Researcher: What surface does this nanobody cover on its target, a DUF6455 domain-containing protein from Rhodobacterales?

The target sequence is: MSEDAHRAYHEHLLGRMADVLGLDLDLEVDLTRLSRAQVERAVKRCMQCPDPSGCEIWLEEHGAGTDEAPQLCMNKALLEHLRDSY

The starting binder is: EVQLVESGGGLVQPGGSLTLSCAASGFIFSILTFAWYRQAPGKKRELVAGILSNGTALYMDSVKGRFTISRDNAKNSVYLQMNSLRAEDTAVYYCATRVWIYPPSGIPYKLELWGQGTLVTVSS

Folding the sequences together gives this model.
Amino acid sequence: MSEDAHRAYHEHLLGRMADVLGLDLDLEVDLTRLSRAQVERAVKRCMQCPDPSGCEIWLEEHGAGTDEAPQLCMNKALLEHLRDSY
Amino acid sequence: EVQLVESGGGLVQPGGSLTLSCAASGFIFSILTFAWYRQAPGKKRELVAGILSNGTALYMDSVKGRFTISRDNAKNSVYLQMNSLRAEDTAVYYCATRVWIYPPSGIPYKLELWGQGTLVTVSS
């Protein structure tokens, strides 16, 4: 998998994780609650995930939405902070 | 076919009100986030308000307290109630959403969808 494909895959996983938690990262950036630099760092953290396959399974199981990110999500703290600041 | 269609724009005096509507077709409306953006002549397009799938509404400070975004999942529609309108609210208003596209091969990607816009003019 190319570097660009690996990044795009994790951008998708991160986007899905945000969706499941009731967030929209693009909207957060437009609201200036999240910078593009913070998104880039979040993608890089997601690319370091030890279990992307487990993340996909979790996302499928929680597609209707949930209040808490899985414990192993590298972006759990960021995402839950954004939602809690509503 | 996937479409967003705005309506309800027009000419209004300062202090007046307008309701904009956005009708969505061709996708699962209830799981999507929708937003209103506006673009004044010579300026960049800017966010006005957003509404999440769970109904949570978010506003830019410039419109907070004057504008209300809402959604009706049964009618596949998003609304923007604009009160206490000011000259600086004059702009073309766009309804927008982002959807994940899952191609038969390749990595899923987010596609940005925009309506054609509806003009709001606030002038005495």
């Amino acid at each position: 998998m190319s570097e660009d494909a690996h990044r795009a895959y994790h951008e998708h996983l991160l986007g899905r994780m945000a969706d499941v938690l009731g967030l929209d990262l693009d909207l957060e950036v437009d609201l200036t609650r999240l910078s593009r630099a913070q998104v880039e760092r979040a993608v890089k953290r997601c690319m370091q995930c030890p279990d992307p396959s487990g993340c996909e399974i979790w996302l499928e199981e929680h597609g209707a939405g949930t209040d808490e990110a899985p414990q192993l999500c590298m972006n759990k703290a960021l995402l839950e902070h954004l939602r809690d600041s509503y | 076919e996937v479409q967003l269609v705005e309506s309800g724009g027009g000419l209004v005096q300062p202090g007046g009100s307008l309701t904009l509507s956005c009708a969505a077709s061709g996708f699962i409306f209830s799981i999507l986030t929708f937003a209103w953006y506006r673009q004044a002549p010579g300026k960049k397009r800017e966010l006005v308000a957003g509404i999440l799938s769970n109904g949570t509404a978010l506003y830019m400070d410039s419109v907070k307290g004057r504008f209300t975004i809402s959604r009706d999942n049964a009618k596949n529609s998003v609304y923007l109630q604009m009160n206490s309108l000011r000259a600086e609210d004059t702009a073309v208003y766009y309804c927008a959403t982002r959807v994940w596209i899952y191609p038969p091969s390749g990595i899923p990607y987010k596609l940005e969808l925009w309506g054609q816009g509806t003009l709001v003019t606030v002038s005495s």

Modeller: It covers a mostly helical surface, from the target helix bearing Ala8 and His12, across the acidic Asp19, Asp24, Asp26 and Asp30, to a hydrophobic patch of Leu27, Leu31 and Tyr86. Numbering runs sequentially along each chain, without an antibody scheme. All structures and binding changes here are computational predictions, not observations.

Researcher: What happens with the binder swap p.Tyr102Val, in CDR3?

Modeller: The tyrosine rests against target His12 and hydrogen-bonds to it. With valine, computed binding goes up, and this variant becomes the working design. Valine only grazes His12, but binder Thr33, Trp100 and Pro108 gain contact with target Leu27, Glu11 and Ala8, respectively. Binder Leu52 leaves target Tyr86, and binder Ile107 leaves target Ala8. The smaller side chain may let the loop settle better.

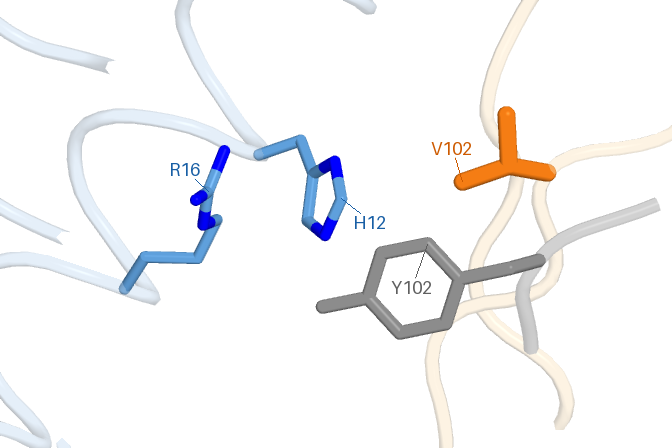
The p.Tyr102Val swap, with the old side chain gray, the new one orange, and target His12 and Arg16 blue. Only one of the repeated predictions is pictured each time, with dashes for its possible hydrogen bonds; only those that persist from model to model count as bonds in the text.

Researcher: And p.Trp100Leu, in the same loop?

Modeller: The tryptophan lies against target Glu11 and His12. Leucine is predicted to be very damaging. No reliable bound arrangement emerges, so I can only infer that it fails to replace the broad indole surface.

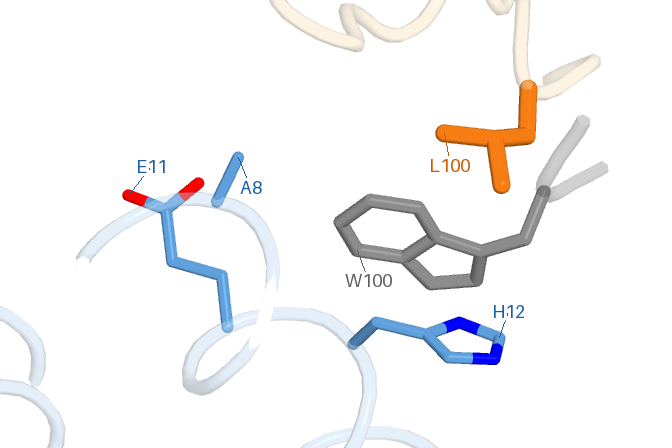
The p.Trp100Leu swap beside target Ala8, Glu11 and His12.

Researcher: What about p.Arg98Lys?

Modeller: This CDR3 arginine touches target Asp26 and forms salt bridges with it and Asp30. Lysine is predicted to be tolerated, with no clear gain, so arginine stays. Lysine keeps the Asp26 interactions alone, suggesting that the Asp30 bridge adds little.

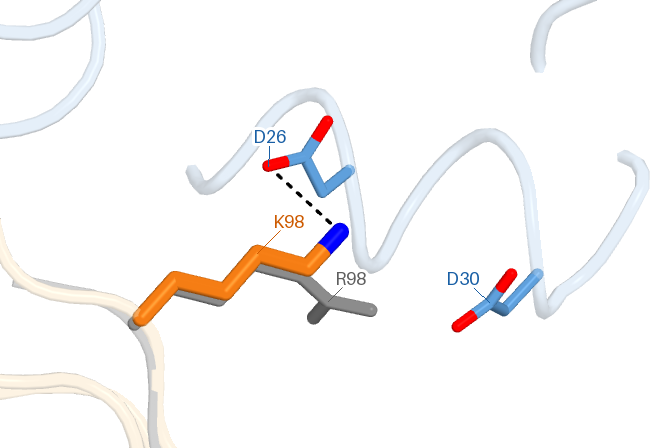
The p.Arg98Lys swap with target Asp26 and Asp30.

Researcher: How does p.Arg98Asn compare?

Modeller: It removes the charge that pairs with those target aspartates. Computed binding is essentially unchanged, and arginine again stays. Asparagine hydrogen-bonds to target Asp26, so a neutral polar partner appears sufficient.

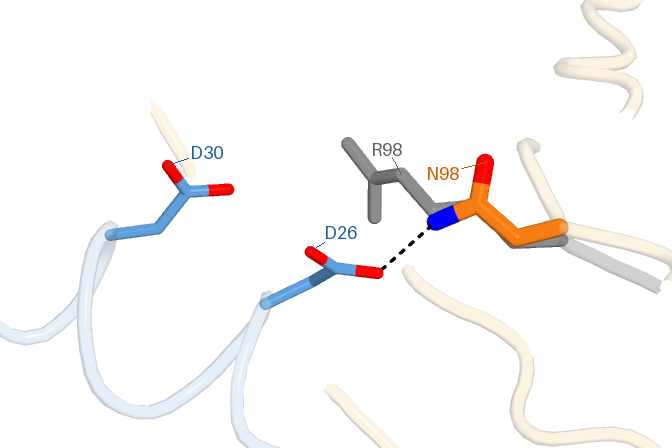
The p.Arg98Asn swap with target Asp26 and Asp30.

Researcher: What does p.Val102Pro do?

Modeller: The valine just brushes target His12. Proline is strongly disfavored by the calculation and makes no lasting target contact. Binder Thr33 loses a hydrogen bond to target Asp24, while binder Trp100 and Pro108 leave target Glu11 and Ala8. New contacts from binder Thr56 and Ile107 apparently cannot compensate. Proline's constrained backbone probably distorts the loop.

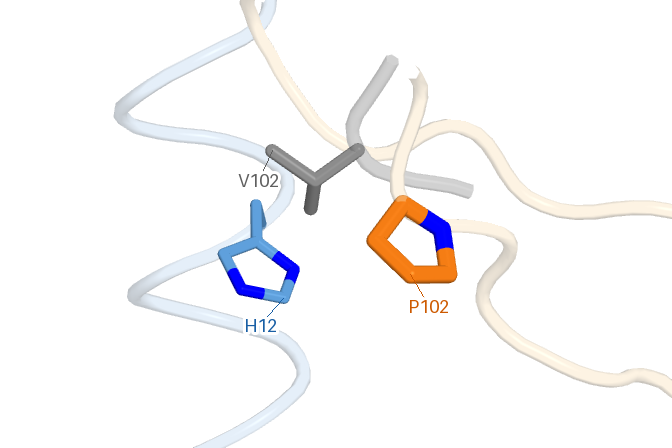
The p.Val102Pro swap near target His12.

Researcher: And p.Val102Gly?

Modeller: This removes the side chain that skims target His12, and it is expected to hurt, so valine stays. Glycine has no stable contact, and binder Pro108 again leaves target Ala8. Valine may support a loop shape that glycine leaves too flexible.

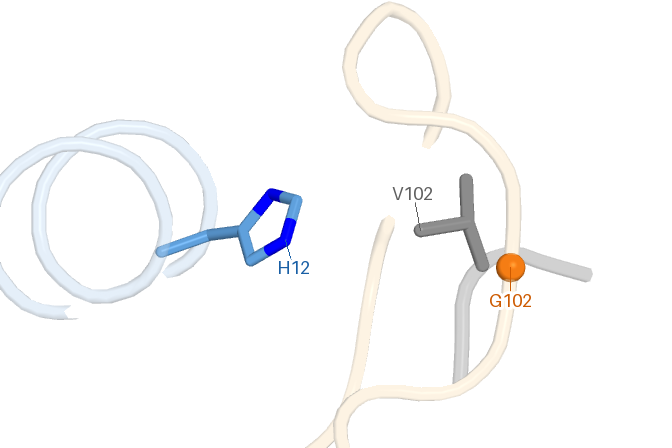
The p.Val102Gly swap near target His12.

Researcher: How does p.Trp100Gln fare?

Modeller: An amide replaces the ring lying on target Glu11 and His12, and computed binding goes down sharply. Glutamine touches His12 and hydrogen-bonds to it, but that seems a poor exchange for the ring's wider packing.

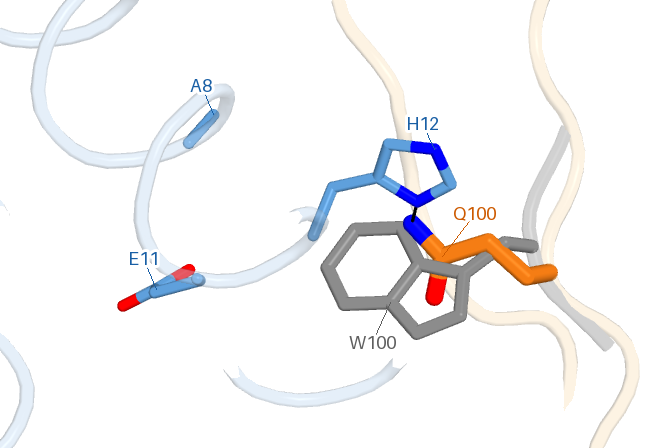
The p.Trp100Gln swap beside target Ala8, Glu11 and His12.

Researcher: What about p.Pro108Ala, further along CDR3?

Modeller: The proline nestles against target Ala8, Tyr9 and His12. Alanine is predicted to be damaging. It only just reaches Ala8 and His12, so the proline ring likely supplies both packing and loop rigidity.

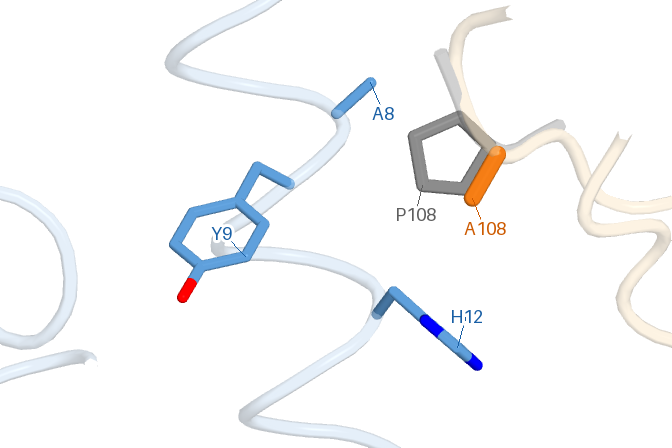
The p.Pro108Ala swap with target Ala8, Tyr9 and His12.

Researcher: What follows from p.Arg98Tyr?

Modeller: The arginine pairs with target Asp26 and Asp30. Tyrosine is expected to hurt badly. It still touches Asp26, but without the salt bridge or hydrogen bond that arginine, lysine and asparagine provide. Its bulky ring may cover the carboxylate without satisfying it.

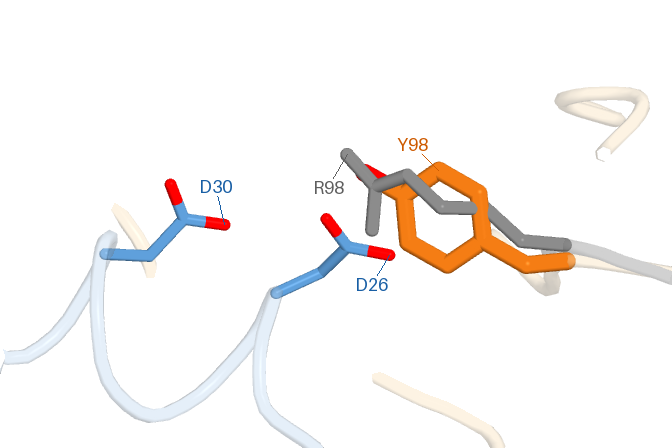
The p.Arg98Tyr swap with target Asp26 and Asp30.

Researcher: And p.Trp100Asn?

Modeller: Again the starting point is the indole against target Glu11 and His12. The calculation heavily disfavors this variant. In a shifted pose, asparagine touches target His12, Gly15, Arg16 and Asp19, hydrogen-bonding to Asp19 and the Gly15 backbone. Other contacts rearrange too, with binder Thr33 losing its bond to target Asp24 and its packing against target Leu27. The new polar contacts apparently cannot make up for the missing ring.

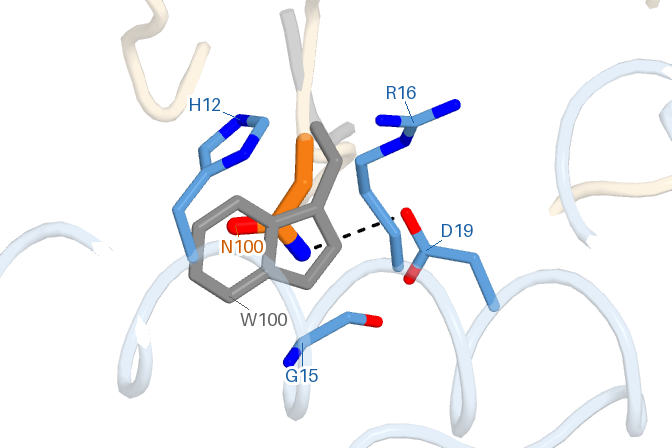
The p.Trp100Asn swap, with the old binder laid onto the new pose, beside target His12, Gly15, Arg16 and Asp19.

Researcher: What does p.Tyr59Val do in CDR2?

Modeller: The tyrosine has only a glancing contact with target Leu31. Computed binding goes down with valine, which makes no persistent contact, and binder Leu52 slips off target Gly22. Direct contacts explain little here, though tyrosine may brace CDR2.

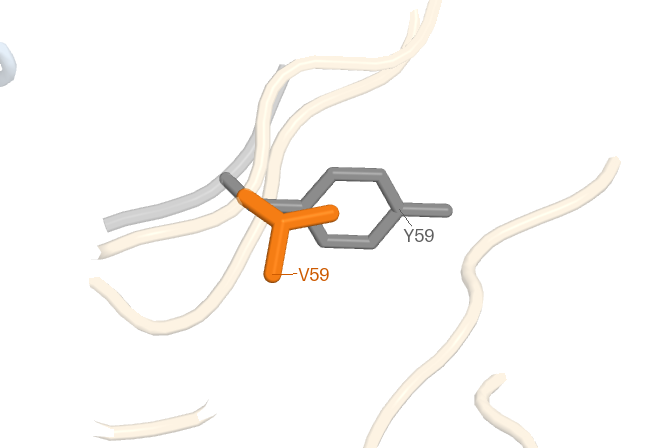
The p.Tyr59Val swap, with no target residue close enough to draw.

Researcher: And p.Thr33His, in CDR1?

Modeller: The threonine hydrogen-bonds to target Asp24 and touches both it and Leu27. Histidine is predicted to be advantageous and joins the working design. It stays against Asp24 but hydrogen-bonds to target Asp19, suggesting that its longer reach finds a better-placed partner.

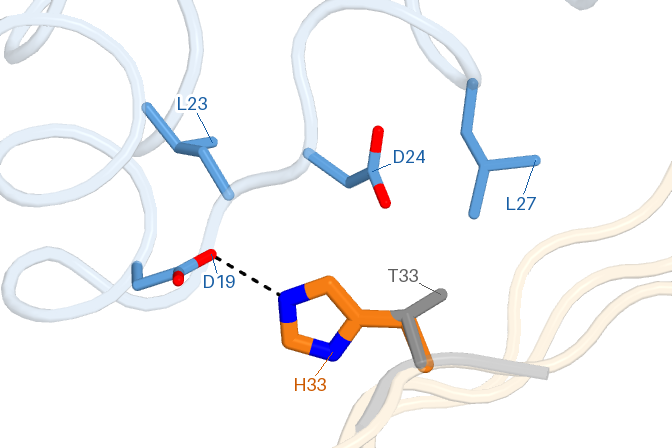
The p.Thr33His swap among target Asp19, Leu23, Asp24 and Leu27.

Researcher: From there, what about p.His33Tyr?

Modeller: It replaces the histidine bonded to target Asp19 and resting on Asp24. Computed binding goes down steeply, so histidine stays. Tyrosine lies against target Asp24 and Leu27 but lacks the hydrogen bond to an aspartate that histidine and threonine each make, which may explain the drop. Binder Met60 also leaves target Leu31, although binder Leu52 gains target Tyr86.

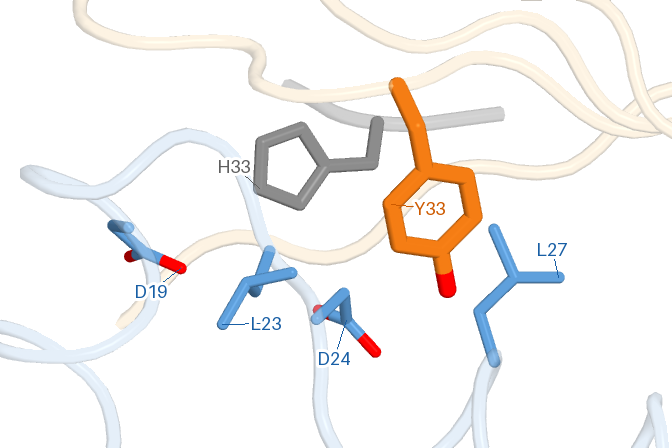
The p.His33Tyr swap among target Asp19, Leu23, Asp24 and Leu27.

Researcher: How does p.Asn54Leu turn out?

Modeller: This CDR2 asparagine hardly reaches target Gly22. Leucine is disfavored by the calculation, even though it packs against Gly22 and binder His33, Leu52 and Trp100 gain contacts. The contacts do not explain this result.

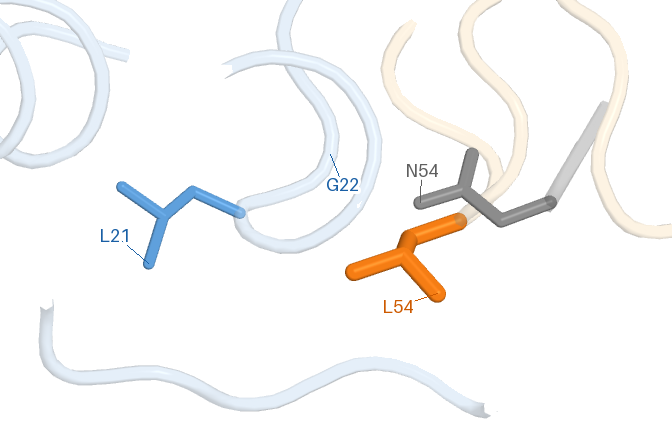
The p.Asn54Leu swap near target Leu21 and Gly22.

Researcher: And p.Ala35Lys?

Modeller: This CDR1 alanine lightly touches target Leu27. Lysine is predicted to be severely damaging. It packs against Leu27 and forms a salt bridge with target Asp24, and binder His33 gains contacts. However, binder Met60 leaves target Leu31 and binder Arg98 loses its bridge to target Asp30. The long, charged side chain probably crowds a tight space.

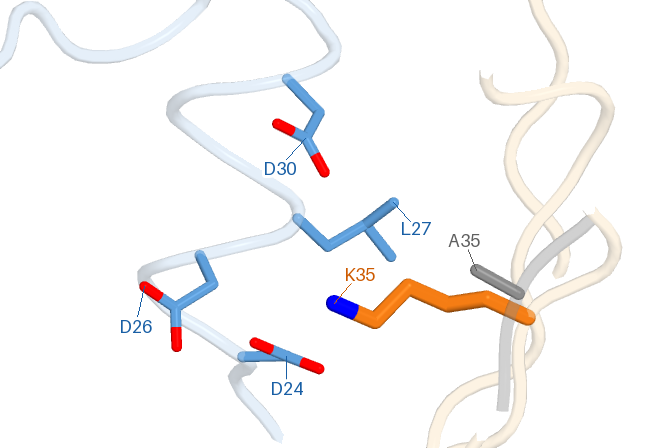
The p.Ala35Lys swap with target Asp24, Asp26, Leu27 and Asp30.

Researcher: What happens with p.Trp100Pro?

Modeller: Proline takes the place of the ring covering target Glu11 and His12, and is expected to hurt greatly. It holds no consistent target contact, and binder Arg98 loses its bridge to target Asp30. Lost packing and a restricted backbone may both contribute.

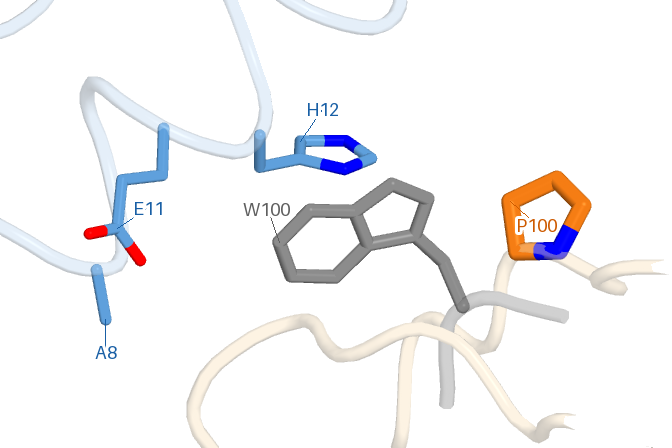
The p.Trp100Pro swap beside target Ala8, Glu11 and His12.

Researcher: What about p.Leu58Arg, in CDR2?

Modeller: The leucine sits on target Leu27, Leu31 and Tyr86. Arginine is favored by the calculation and enters the working design. It touches the same residues, while binder Arg98 loses its bridge to target Asp30, so the contacts offer no clear reason. Perhaps arginine's hydrocarbon stem preserves the packing while its charge suits the acidic surroundings.

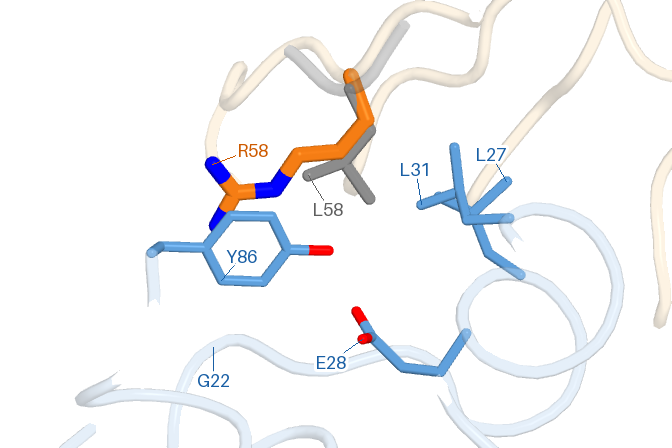
The p.Leu58Arg swap with target Gly22, Leu27, Glu28, Leu31 and Tyr86.

Researcher: And p.Trp100Ser?

Modeller: The tryptophan still lies against target Glu11 and His12. With serine, computed binding goes down, so tryptophan stays. Serine hydrogen-bonds to His12 but is presumably too small to replace the packing.

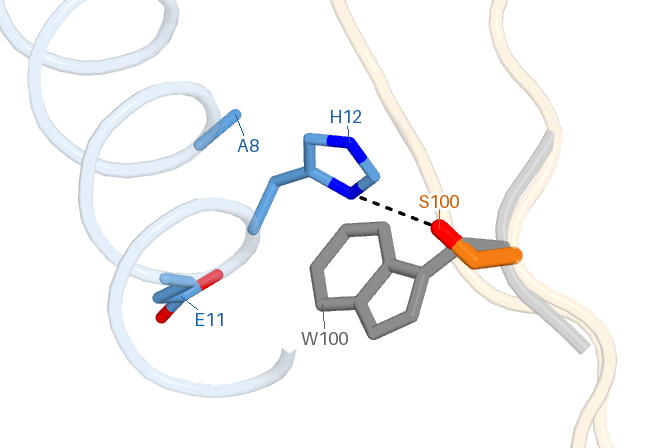
The p.Trp100Ser swap beside target Ala8, Glu11 and His12.

Researcher: Which design comes out best overall?

Modeller: The one carrying p.Tyr102Val, p.Thr33His and p.Leu58Arg. Its computed binding is far better than the starting binder's, and its interface is predicted with confidence.

Its sequence is: EVQLVESGGGLVQPGGSLTLSCAASGFIFSILHFAWYRQAPGKKRELVAGILSNGTARYMDSVKGRFTISRDNAKNSVYLQMNSLRAEDTAVYYCATRVWIVPPSGIPYKLELWGQGTLVTVSS

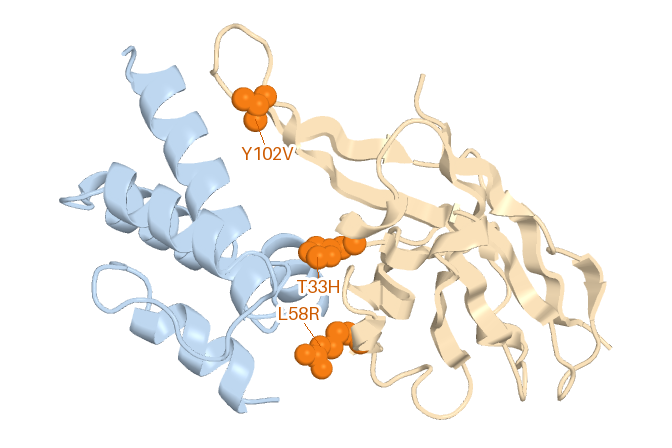
The whole final complex, with the target pale blue, the binder pale orange, and the changed binder side chains His33, Arg58 and Val102 as orange spheres.

Researcher: So what does this target want from a binder?

Modeller: Against the target helix around His12, the predictions favor broad packing from binder Trp100 and Pro108, with compact Val102 nearby. Along the acidic stretch they favor polar partners: binder His33 for target Asp19, and arginine, lysine or asparagine at binder position 98 for target Asp26. Over target Leu27, Leu31 and Tyr86, they prefer binder Arg58 to leucine.

Binder Tyr37 also hydrogen-bonds to target Asp30, binder Lys110 pairs with target Asp26, and binder Leu47 and Met60 cover target Leu31, though no variant tests these positions.

On the binder, the predictions argue against replacing Trp100, trimming Pro108 or Tyr59, and placing proline or glycine at 102, tyrosine at 33 or 98, lysine at 35 or leucine at 54. They favor keeping the ring packing and polar partners intact over simply adding contacts.